# Side-chain changes in a minibinder against a MIP18 family-like protein

The target is a MIP18 family-like domain-containing protein from Spirochaetia.

Target sequence: MKGKEELRNERFIRSKNELTNRSKEAFNESTDRPRQWARKKATESIEQSIREKLRSILDPEVGINILDLGLVRRVSANDEDIEIEMTLTSPGCPVGPLILQEVENAIKASWPEHDVLLSLTFDPPWSPERISPAGREALQI

Starting binder: DDIIERLLRFYPSPSSRYPVYRVYRDSPYFREFRKQAEEAGIEFDENGWPTREEDVLQFLQLHRRFLRLAIARLQ

This is the structural model for those sequences.
């Protein structure tokens, strides 16, 4: 008898959720707009936390953090994965392996439940114009 | 000082840990830096890393000079 009561409860919950979704069908493309908005906002919060962690990592050649130096191209995260797309000041950057290891270690230590993918690109190449205003202030340029 | 010691911990090579890194030795930008380093007598392995530990300091100094010139254009 418990199985029948639980099935009725599940069916009631499904019906209510379907009615809620249908009342939102008037919005174009997004019957799930409230849930998409909440998921998008949570994703943006974790991505900001990742960027702040990356600000603690310095380029040992320049002496400012890698975020203000403009080495971080994209941060993308969901519940299971963290992807970080980076560049270096040049393809032959001698401290490149050190920076990449520090990024990987710091992110894995702070988000141990996520799979971390770190990728490297030079398209477009880094240039000094990518240094943030805060980075330029720190370098006094 | 500290930078050289930390870099030497990657010897003999940072090789397969960051495999995307190897592709960059074919870029025109890396080719120019590599040419200057080779003119200075630095030999590189297949991953673009100096084969001799004593060359790591000169390698870093050359890259810093290139980077300083690039940054100086902002002034």
């Amino acid at each position: 008898m418990k199985g029948k009561e639980e099935l009725r409860n599940e069916r009631f919950i499904r019906s209510k959720n379907e009615l809620t979704n249908r009342s939102k069908e008037a919005f174009n493309e997004s019957t799930d707009r409230p849930r998409q908005w909440a998921r998008k906002k949570a994703t943006e919060s974790i991505e900001q936390s990742i960027r702040e962690k990356l600000r603690s990592i310095l380029d040992p050649e320049v002496g400012i953090n890698i975020l203000d130096l403009g080495l971080v191209r994209r941060v993308s995260a969901n519940d299971e994965d963290i992807e970080i797309e980076m560049t270096l000041t040049s393809p032959g950057c001698p401290v490149g392996p050190l920076i990449l290891q520090e990024v990987e270690n710091a992110i894995k230590a702070s988000w141990p439940e996520h799979d971390v993918l770190l990728s490297l690109t030079f398209d477009p190449p880094w240039s000094p114009e990518r240094i943030s205003p805060a980075g330029r202030e720190a370098l006094q340029i | 000082d500290d930078i050289i010691e930390r870099l030497l911990r990657f010897y003999p090579s940072p090789s397969s840990r960051y495999p995307v890194y190897r592709v960059y030795r074919d870029s025109p930008y890396f080719r120019e830096f590599r040419k200057q380093a080779e003119e200075a007598g630095i030999e590189f392995d297949e991953n673009g890393w100096p084969t001799r530990e004593e060359d790591v300091l000169q390698f870093l100094q050359l890259h810093r000079r290139f980077l300083r010139l690039a940054i100086a254009r902002l002034q």

All structures here are computed, and every effect on binding is a prediction drawn from them, not a measurement.

## The binder's first helix and loops

Arg6, in the binder's first helix, lies against target Leu98 and forms a salt bridge with target Glu102. Will R6L let the binder engage the target more strongly?

Result: No, less strongly, by prediction, so the starting binder remains the parent, the best design so far. No reliable pose emerges. Leucine is hydrophobic but cannot pair with glutamate, which suggests that the charge matters.

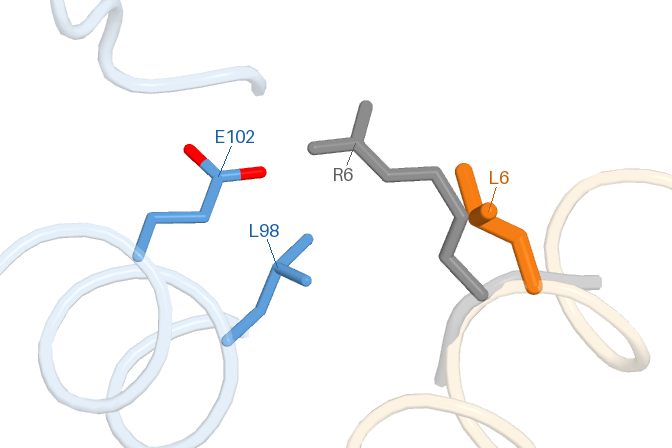
R6L beside target Leu98 and Glu102, with the old side chain gray, the new one orange and target residues blue. The close-ups each come from a single predicted structure, whose polar contacts are dashed; some don't hold up in repeat predictions, and the text doesn't count them.

Binder loop residue Tyr18 rests on target Leu100 and Gln101 and hydrogen-bonds to target Glu104. Imagine a design that differs from the parent only by Y18D. How would its affinity compare?

Result: Predicted affinity is lower, and the binder's placement is uncertain. Aspartate lacks the ring's broad surface and may also repel target Glu104.

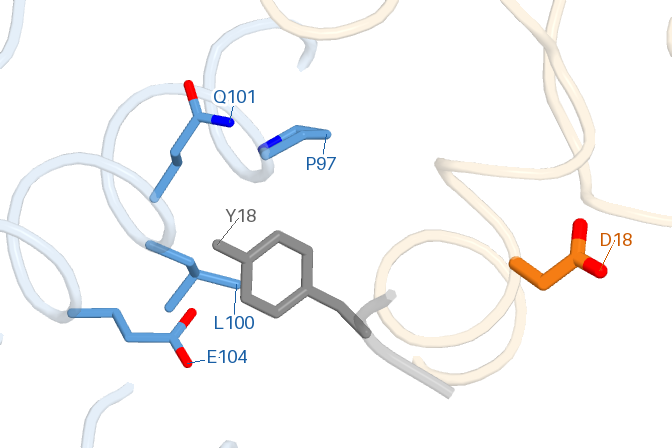
Y18D with target Pro97, Leu100, Gln101 and Glu104.

Binder loop residue Trp49 covers target Pro94 and Pro97, while Ile71, in the third helix, only grazes target Trp126, Pro128, Ile131 and Ile141. Suppose W49L and I71M are introduced together. What happens to binding?

Result: It is expected to weaken, and no dependable pose is found. Losing an aromatic ring against two prolines is a plausible cost, but the two changes cannot be judged separately.

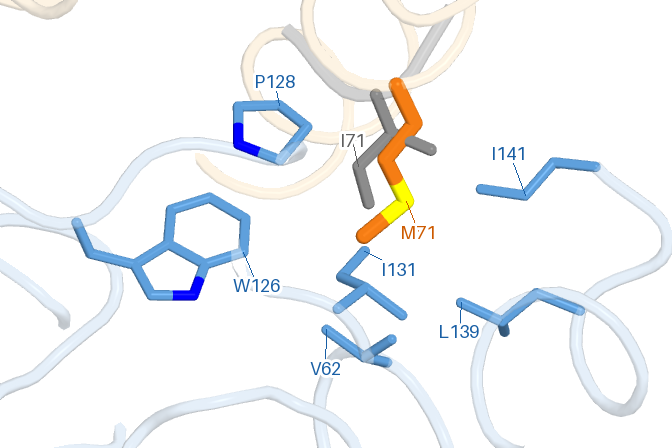
I71M near target Trp126, Pro128, Ile131 and Ile141.

## The binder's third helix

Binder His63 hydrogen-bonds to target Glu61 and Ser90 and sits against target Glu61, Cys93 and Pro94. Will H63Y strengthen the interaction?

Result: No, the modelled interaction is weaker, with no well-defined pose. Histidine's compact ring has two nitrogens available for hydrogen bonds, an arrangement the longer tyrosine probably cannot reproduce.

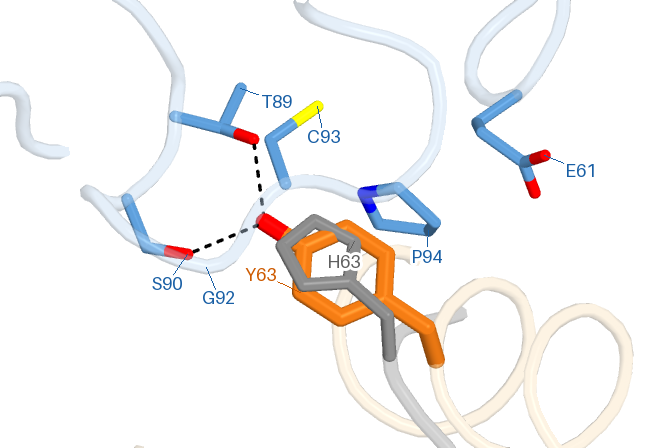
H63Y among target Glu61, Ser90, Cys93 and Pro94.

Binder Leu67 nestles against target Val62, Thr89 and Trp126. How would the affinity of a design carrying only L67M compare with the parent's?

Result: Computed affinity is lower, and the pose is unresolved. Methionine is also hydrophobic, so the site may depend on leucine's particular branched shape.

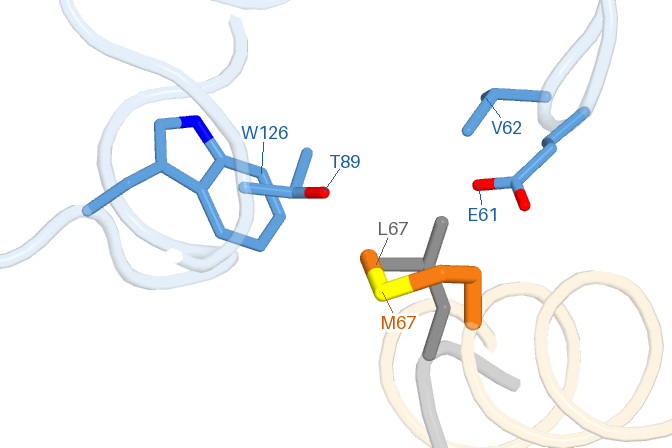
L67M with target Glu61, Val62, Thr89 and Trp126.

Binder Ile71 makes only glancing contact with target Trp126, Pro128, Ile131 and Ile141. Suppose it alone is replaced, by I71Q. What happens to binding?

Result: It is predicted to weaken, and the binder cannot be placed reliably. A polar amide probably suits these nonpolar neighbors poorly, even where contact is light.

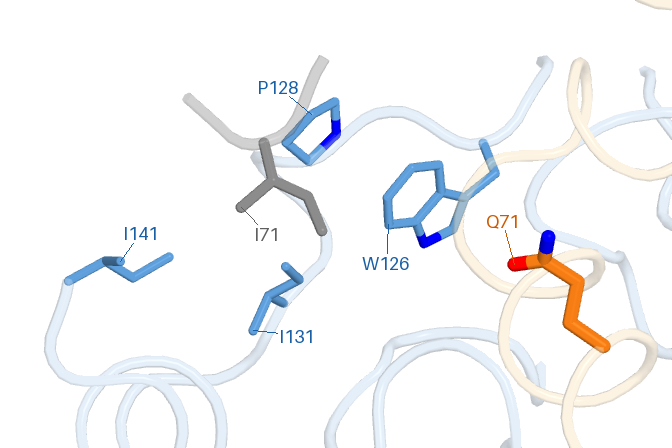
I71Q facing target Trp126, Pro128, Ile131 and Ile141.

## The long loop and the helix before it

In the binder's long loop, Ser15 has no consistent target contact and Tyr24 leans on target Pro91. Will S15P with Y24E let the binder engage more strongly?

Result: Yes, far more strongly in the prediction, and this design becomes the parent. Neither new residue holds a lasting contact with the target, so their contacts do not explain the gain. Proline might stiffen the loop and glutamate might suit an exposed position, but neither change is tested alone.

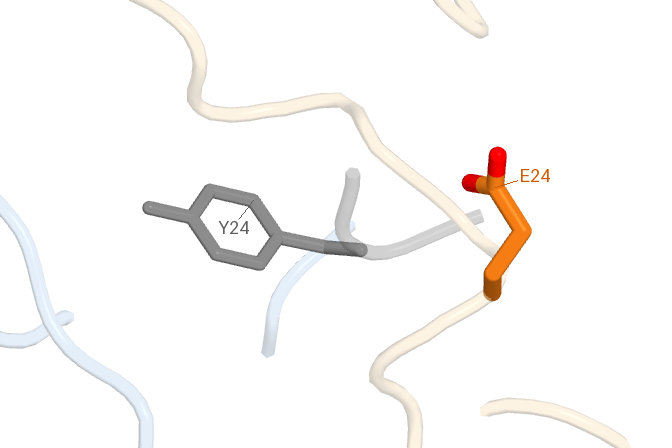
Y24E, with no target residue near enough to be drawn.

In this parent, binder Tyr18 touches target Pro97, Leu100 and Gln101 and hydrogen-bonds to Glu104. Binder Val20 meets target Leu88, Pro97, Leu100 and Leu120. How would affinity compare with both Y18P and V20P?

Result: Predicted affinity is far lower. Binder Pro18 reaches only target Leu120, and Pro20 has no stable contact. Binder Arg17 loses its salt bridge to target Glu104, and binder Phe10 and Pro14 each lose a contact. New contacts from binder Leu7 and Tyr21 do not compensate. The two prolines probably reshape the loop as well as removing useful side chains.

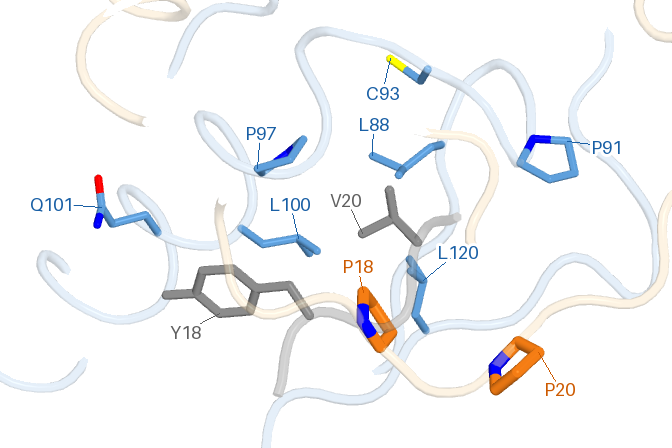
Y18P and V20P with target Leu88, Pro97, Leu100, Gln101 and Leu120.

Suppose Y18E alone replaces the binder tyrosine that spans target Pro97, Leu100, Gln101 and Glu104. What happens to binding?

Result: It is expected to weaken sharply, with no trustworthy pose. Glutamate reaches farther than aspartate, but it too lacks a ring and would bring negative charge near target Glu104.

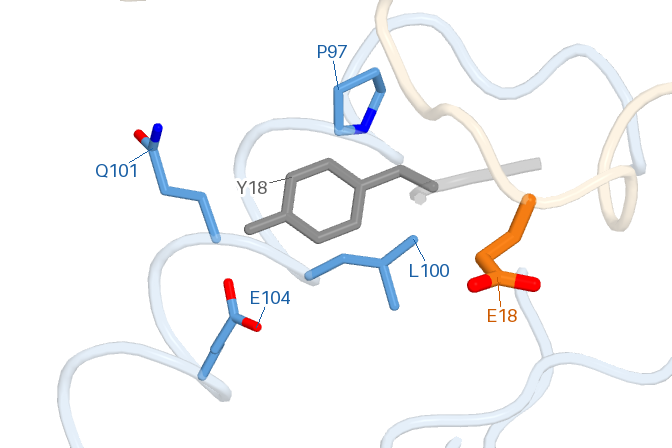
Y18E beside target Pro97, Leu100, Gln101 and Glu104.

Binder Arg6 still contacts target Leu98 and pairs with target Glu102. Will R6I give stronger engagement?

Result: No, computed binding is much weaker, and no clear pose forms. As with leucine, hydrophobic bulk seems a poor substitute for arginine's reach and positive charge.

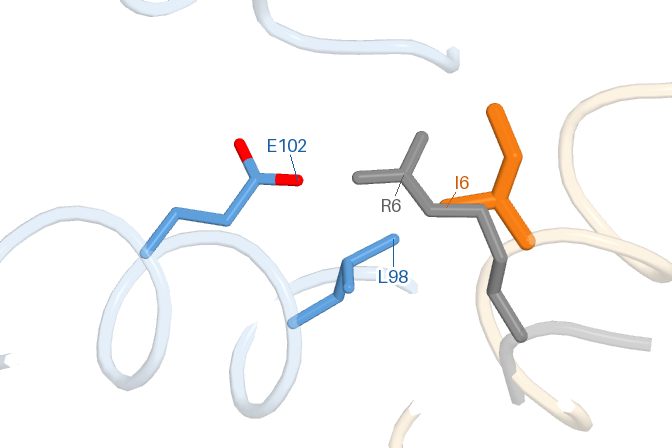
R6I next to target Leu98 and Glu102.

Imagine a design with only Y18P, replacing the binder tyrosine that rests on target Pro97, Leu100 and Gln101 and bonds to Glu104. How would its affinity compare?

Result: Modelled affinity is far lower, and the pose is uncertain. This change is costly even with binder Val20 intact. Proline is uncharged, so the likely problem shared by all three replacements is the loss of tyrosine's ring and hydroxyl.

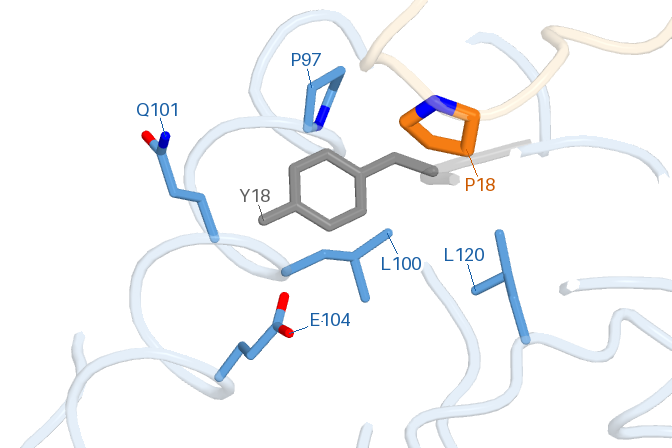
Y18P with target Pro97, Leu100, Gln101, Glu104 and Leu120.

The next binder residue, Pro19, just brushes target Leu120. Suppose P19G is introduced. What happens to binding?

Result: It is predicted to improve, and P19G is carried forward in the new parent. Gly19 makes no regular target contact. Binder Leu7 gains a contact with target Leu98 and binder Tyr21 with target Pro91, while binder Gln75 leaves target Ile141. Glycine's flexibility may let neighboring residues settle more favorably.

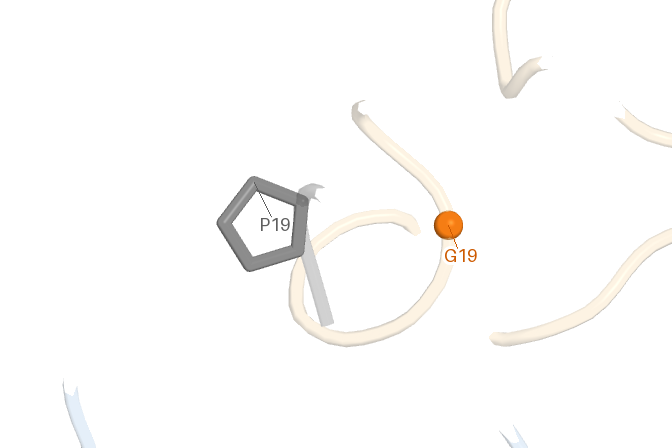
P19G, with no target residue close enough to show.

Phe10, in the binder's first helix, lies across target Pro97, Leu98 and Gln101, and binder Tyr18 adjoins it on target Pro97, Leu100, Gln101 and Glu104. Will F10A with Y18P strengthen engagement?

Result: No, predicted binding is far weaker, without a reliable pose. Two rings disappear from one patch. Y18P was already costly alone, so this design cannot reveal the share due to F10A.

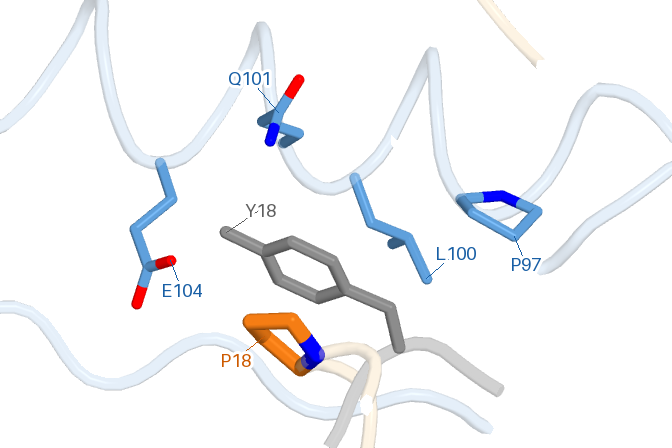
Y18P, one of the two changes, near target Pro97, Leu100, Gln101 and Glu104.

## Helical contacts across the interface

Leu7, in the binder's first helix, rests against target Leu98. How would affinity compare in a design differing only by L7I?

Result: Expected affinity is lower. Binder Ile7 merely skims target Pro94, Val95 and Leu98, and the salt bridge from binder Arg6 to target Glu102 is lost. Branching closer to the backbone may alter how this helix seats.

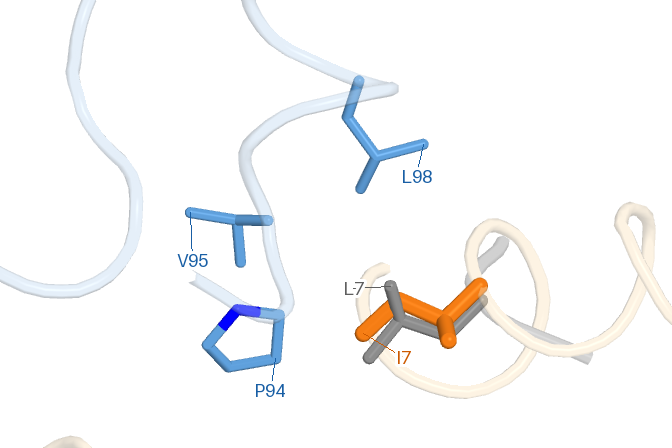
L7I with target Pro94, Val95 and Leu98.

In the binder's third helix, Ile71 now contacts target Ile131, and Leu74 meets target Pro128, Glu129 and Arg136. Suppose I71V and L74P are introduced. What happens to binding?

Result: It is predicted to weaken greatly, and the binder has no settled placement. Valine shortens one side chain and proline may disrupt the helix end, though neither effect is isolated.

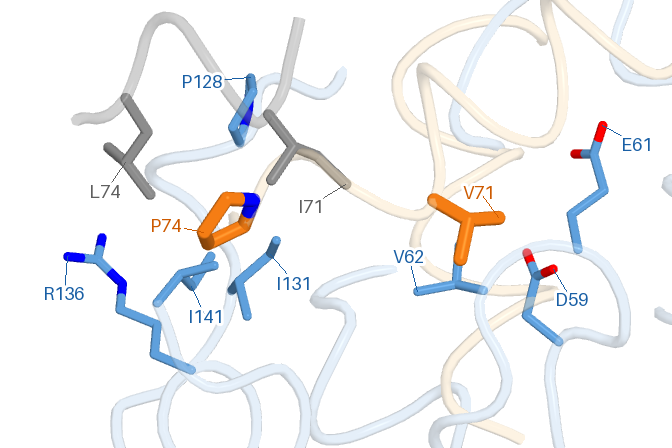
I71V and L74P near target Pro128, Ile131, Arg136 and Ile141.

Binder Arg68, in the same helix, has no persistent target contact. Will R68L let the binder engage more strongly?

Result: Yes, far more strongly by prediction, making this design the parent. Binder Leu68 only grazes target Val62. Elsewhere, binder Tyr29 gains contacts with target Ser127 and Pro128, the backbone of binder Arg64 hydrogen-bonds to target Glu61, and binder Phe30 leaves target Pro91. The benefit may come from better overall seating, since leucine's own contact is so light.

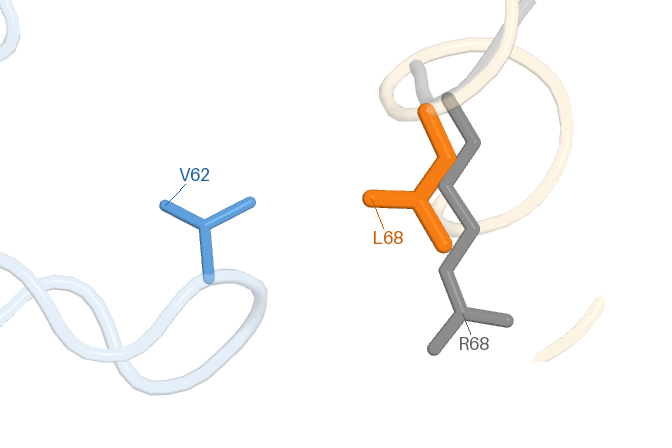
R68L beside target Val62.

Imagine a design with only F10A, removing the binder ring that covers target Pro97, Leu98 and Gln101. How would its affinity compare?

Result: Computed affinity is far lower. Binder Ala10 keeps no steady contact, and the pose shifts. Binder Arg6, Phe30 and Phe33 lose contact with target Leu98, Thr89 and Gly92 respectively, although binder Ile71 gains target Val62. The ring appears to anchor more than its immediate surroundings.

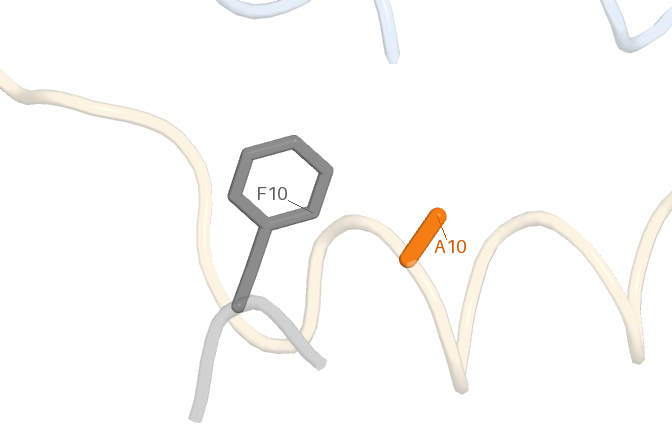
F10A, with no target residue within drawing range.

Binder Leu67 now fits against target Glu61, Val62, Thr89 and Trp126. Suppose L67I is introduced. What happens to binding?

Result: It is expected to weaken markedly. Of those target residues, binder Ile67 retains only Thr89. Binder Ile71 picks up target Val62 and Trp126, but binder Phe30 and Phe33 lose target Thr89 and Gly92. As with methionine, hydrophobicity without leucine's shape seems insufficient.

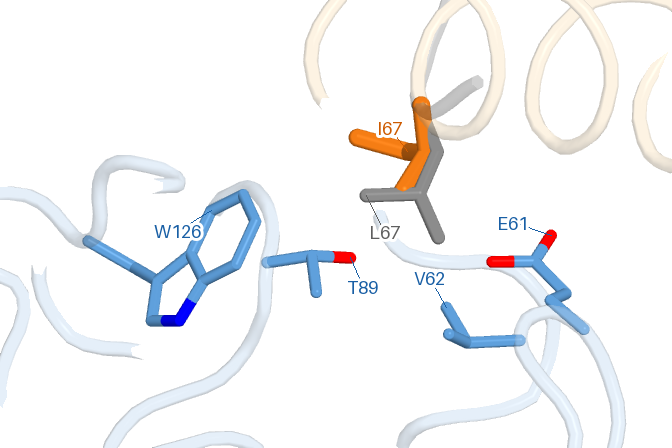
L67I among target Glu61, Val62, Thr89 and Trp126.

## The whole interface

The best design carries S15P, P19G, Y24E and R68L. Its interface is modelled with confidence, and it is predicted to bind far better than the starting binder.

Final binder: DDIIERLLRFYPSPPSRYGVYRVERDSPYFREFRKQAEEAGIEFDENGWPTREEDVLQFLQLHRRFLLLAIARLQ

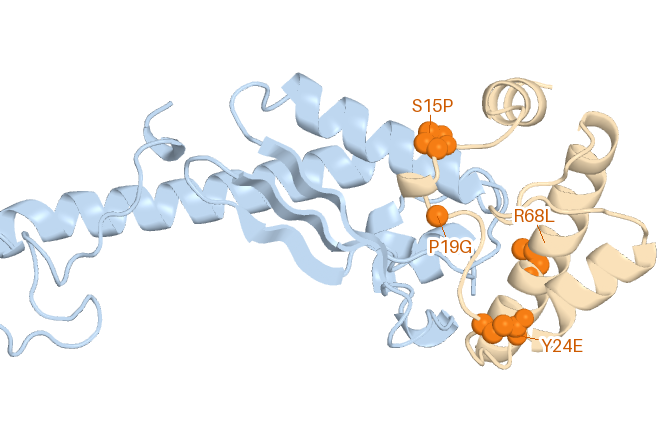
The final complex, with the target pale blue, the binder pale orange and side chains that differ from the start as orange spheres.

On the target patch running from Pro97 to Glu104, the predictions favor aromatic rings at binder positions 10 and 18, with tyrosine at 18 also bonding to target Glu104. They favor leucine at binder position 7 and arginine at 6, opposite target Glu102. Binder Arg17 and Trp49 also contact this patch, though neither is tested alone.

Along the binder's third helix, the predictions favor histidine at 63 for target Glu61 and Ser90, leucine at 67 for target Val62, Thr89 and Trp126, and isoleucine over glutamine at 71. The gains come from positions with little or no target contact in the improved designs: glycine at 19, leucine at 68, and proline at 15 together with glutamate at 24.

The predictions disfavor removing the aromatic anchors, placing an acid or proline at binder position 18, and trading Arg6 for a hydrophobic residue. They also caution against seemingly conservative swaps at binder Leu7 and Leu67, where side-chain shape appears to matter.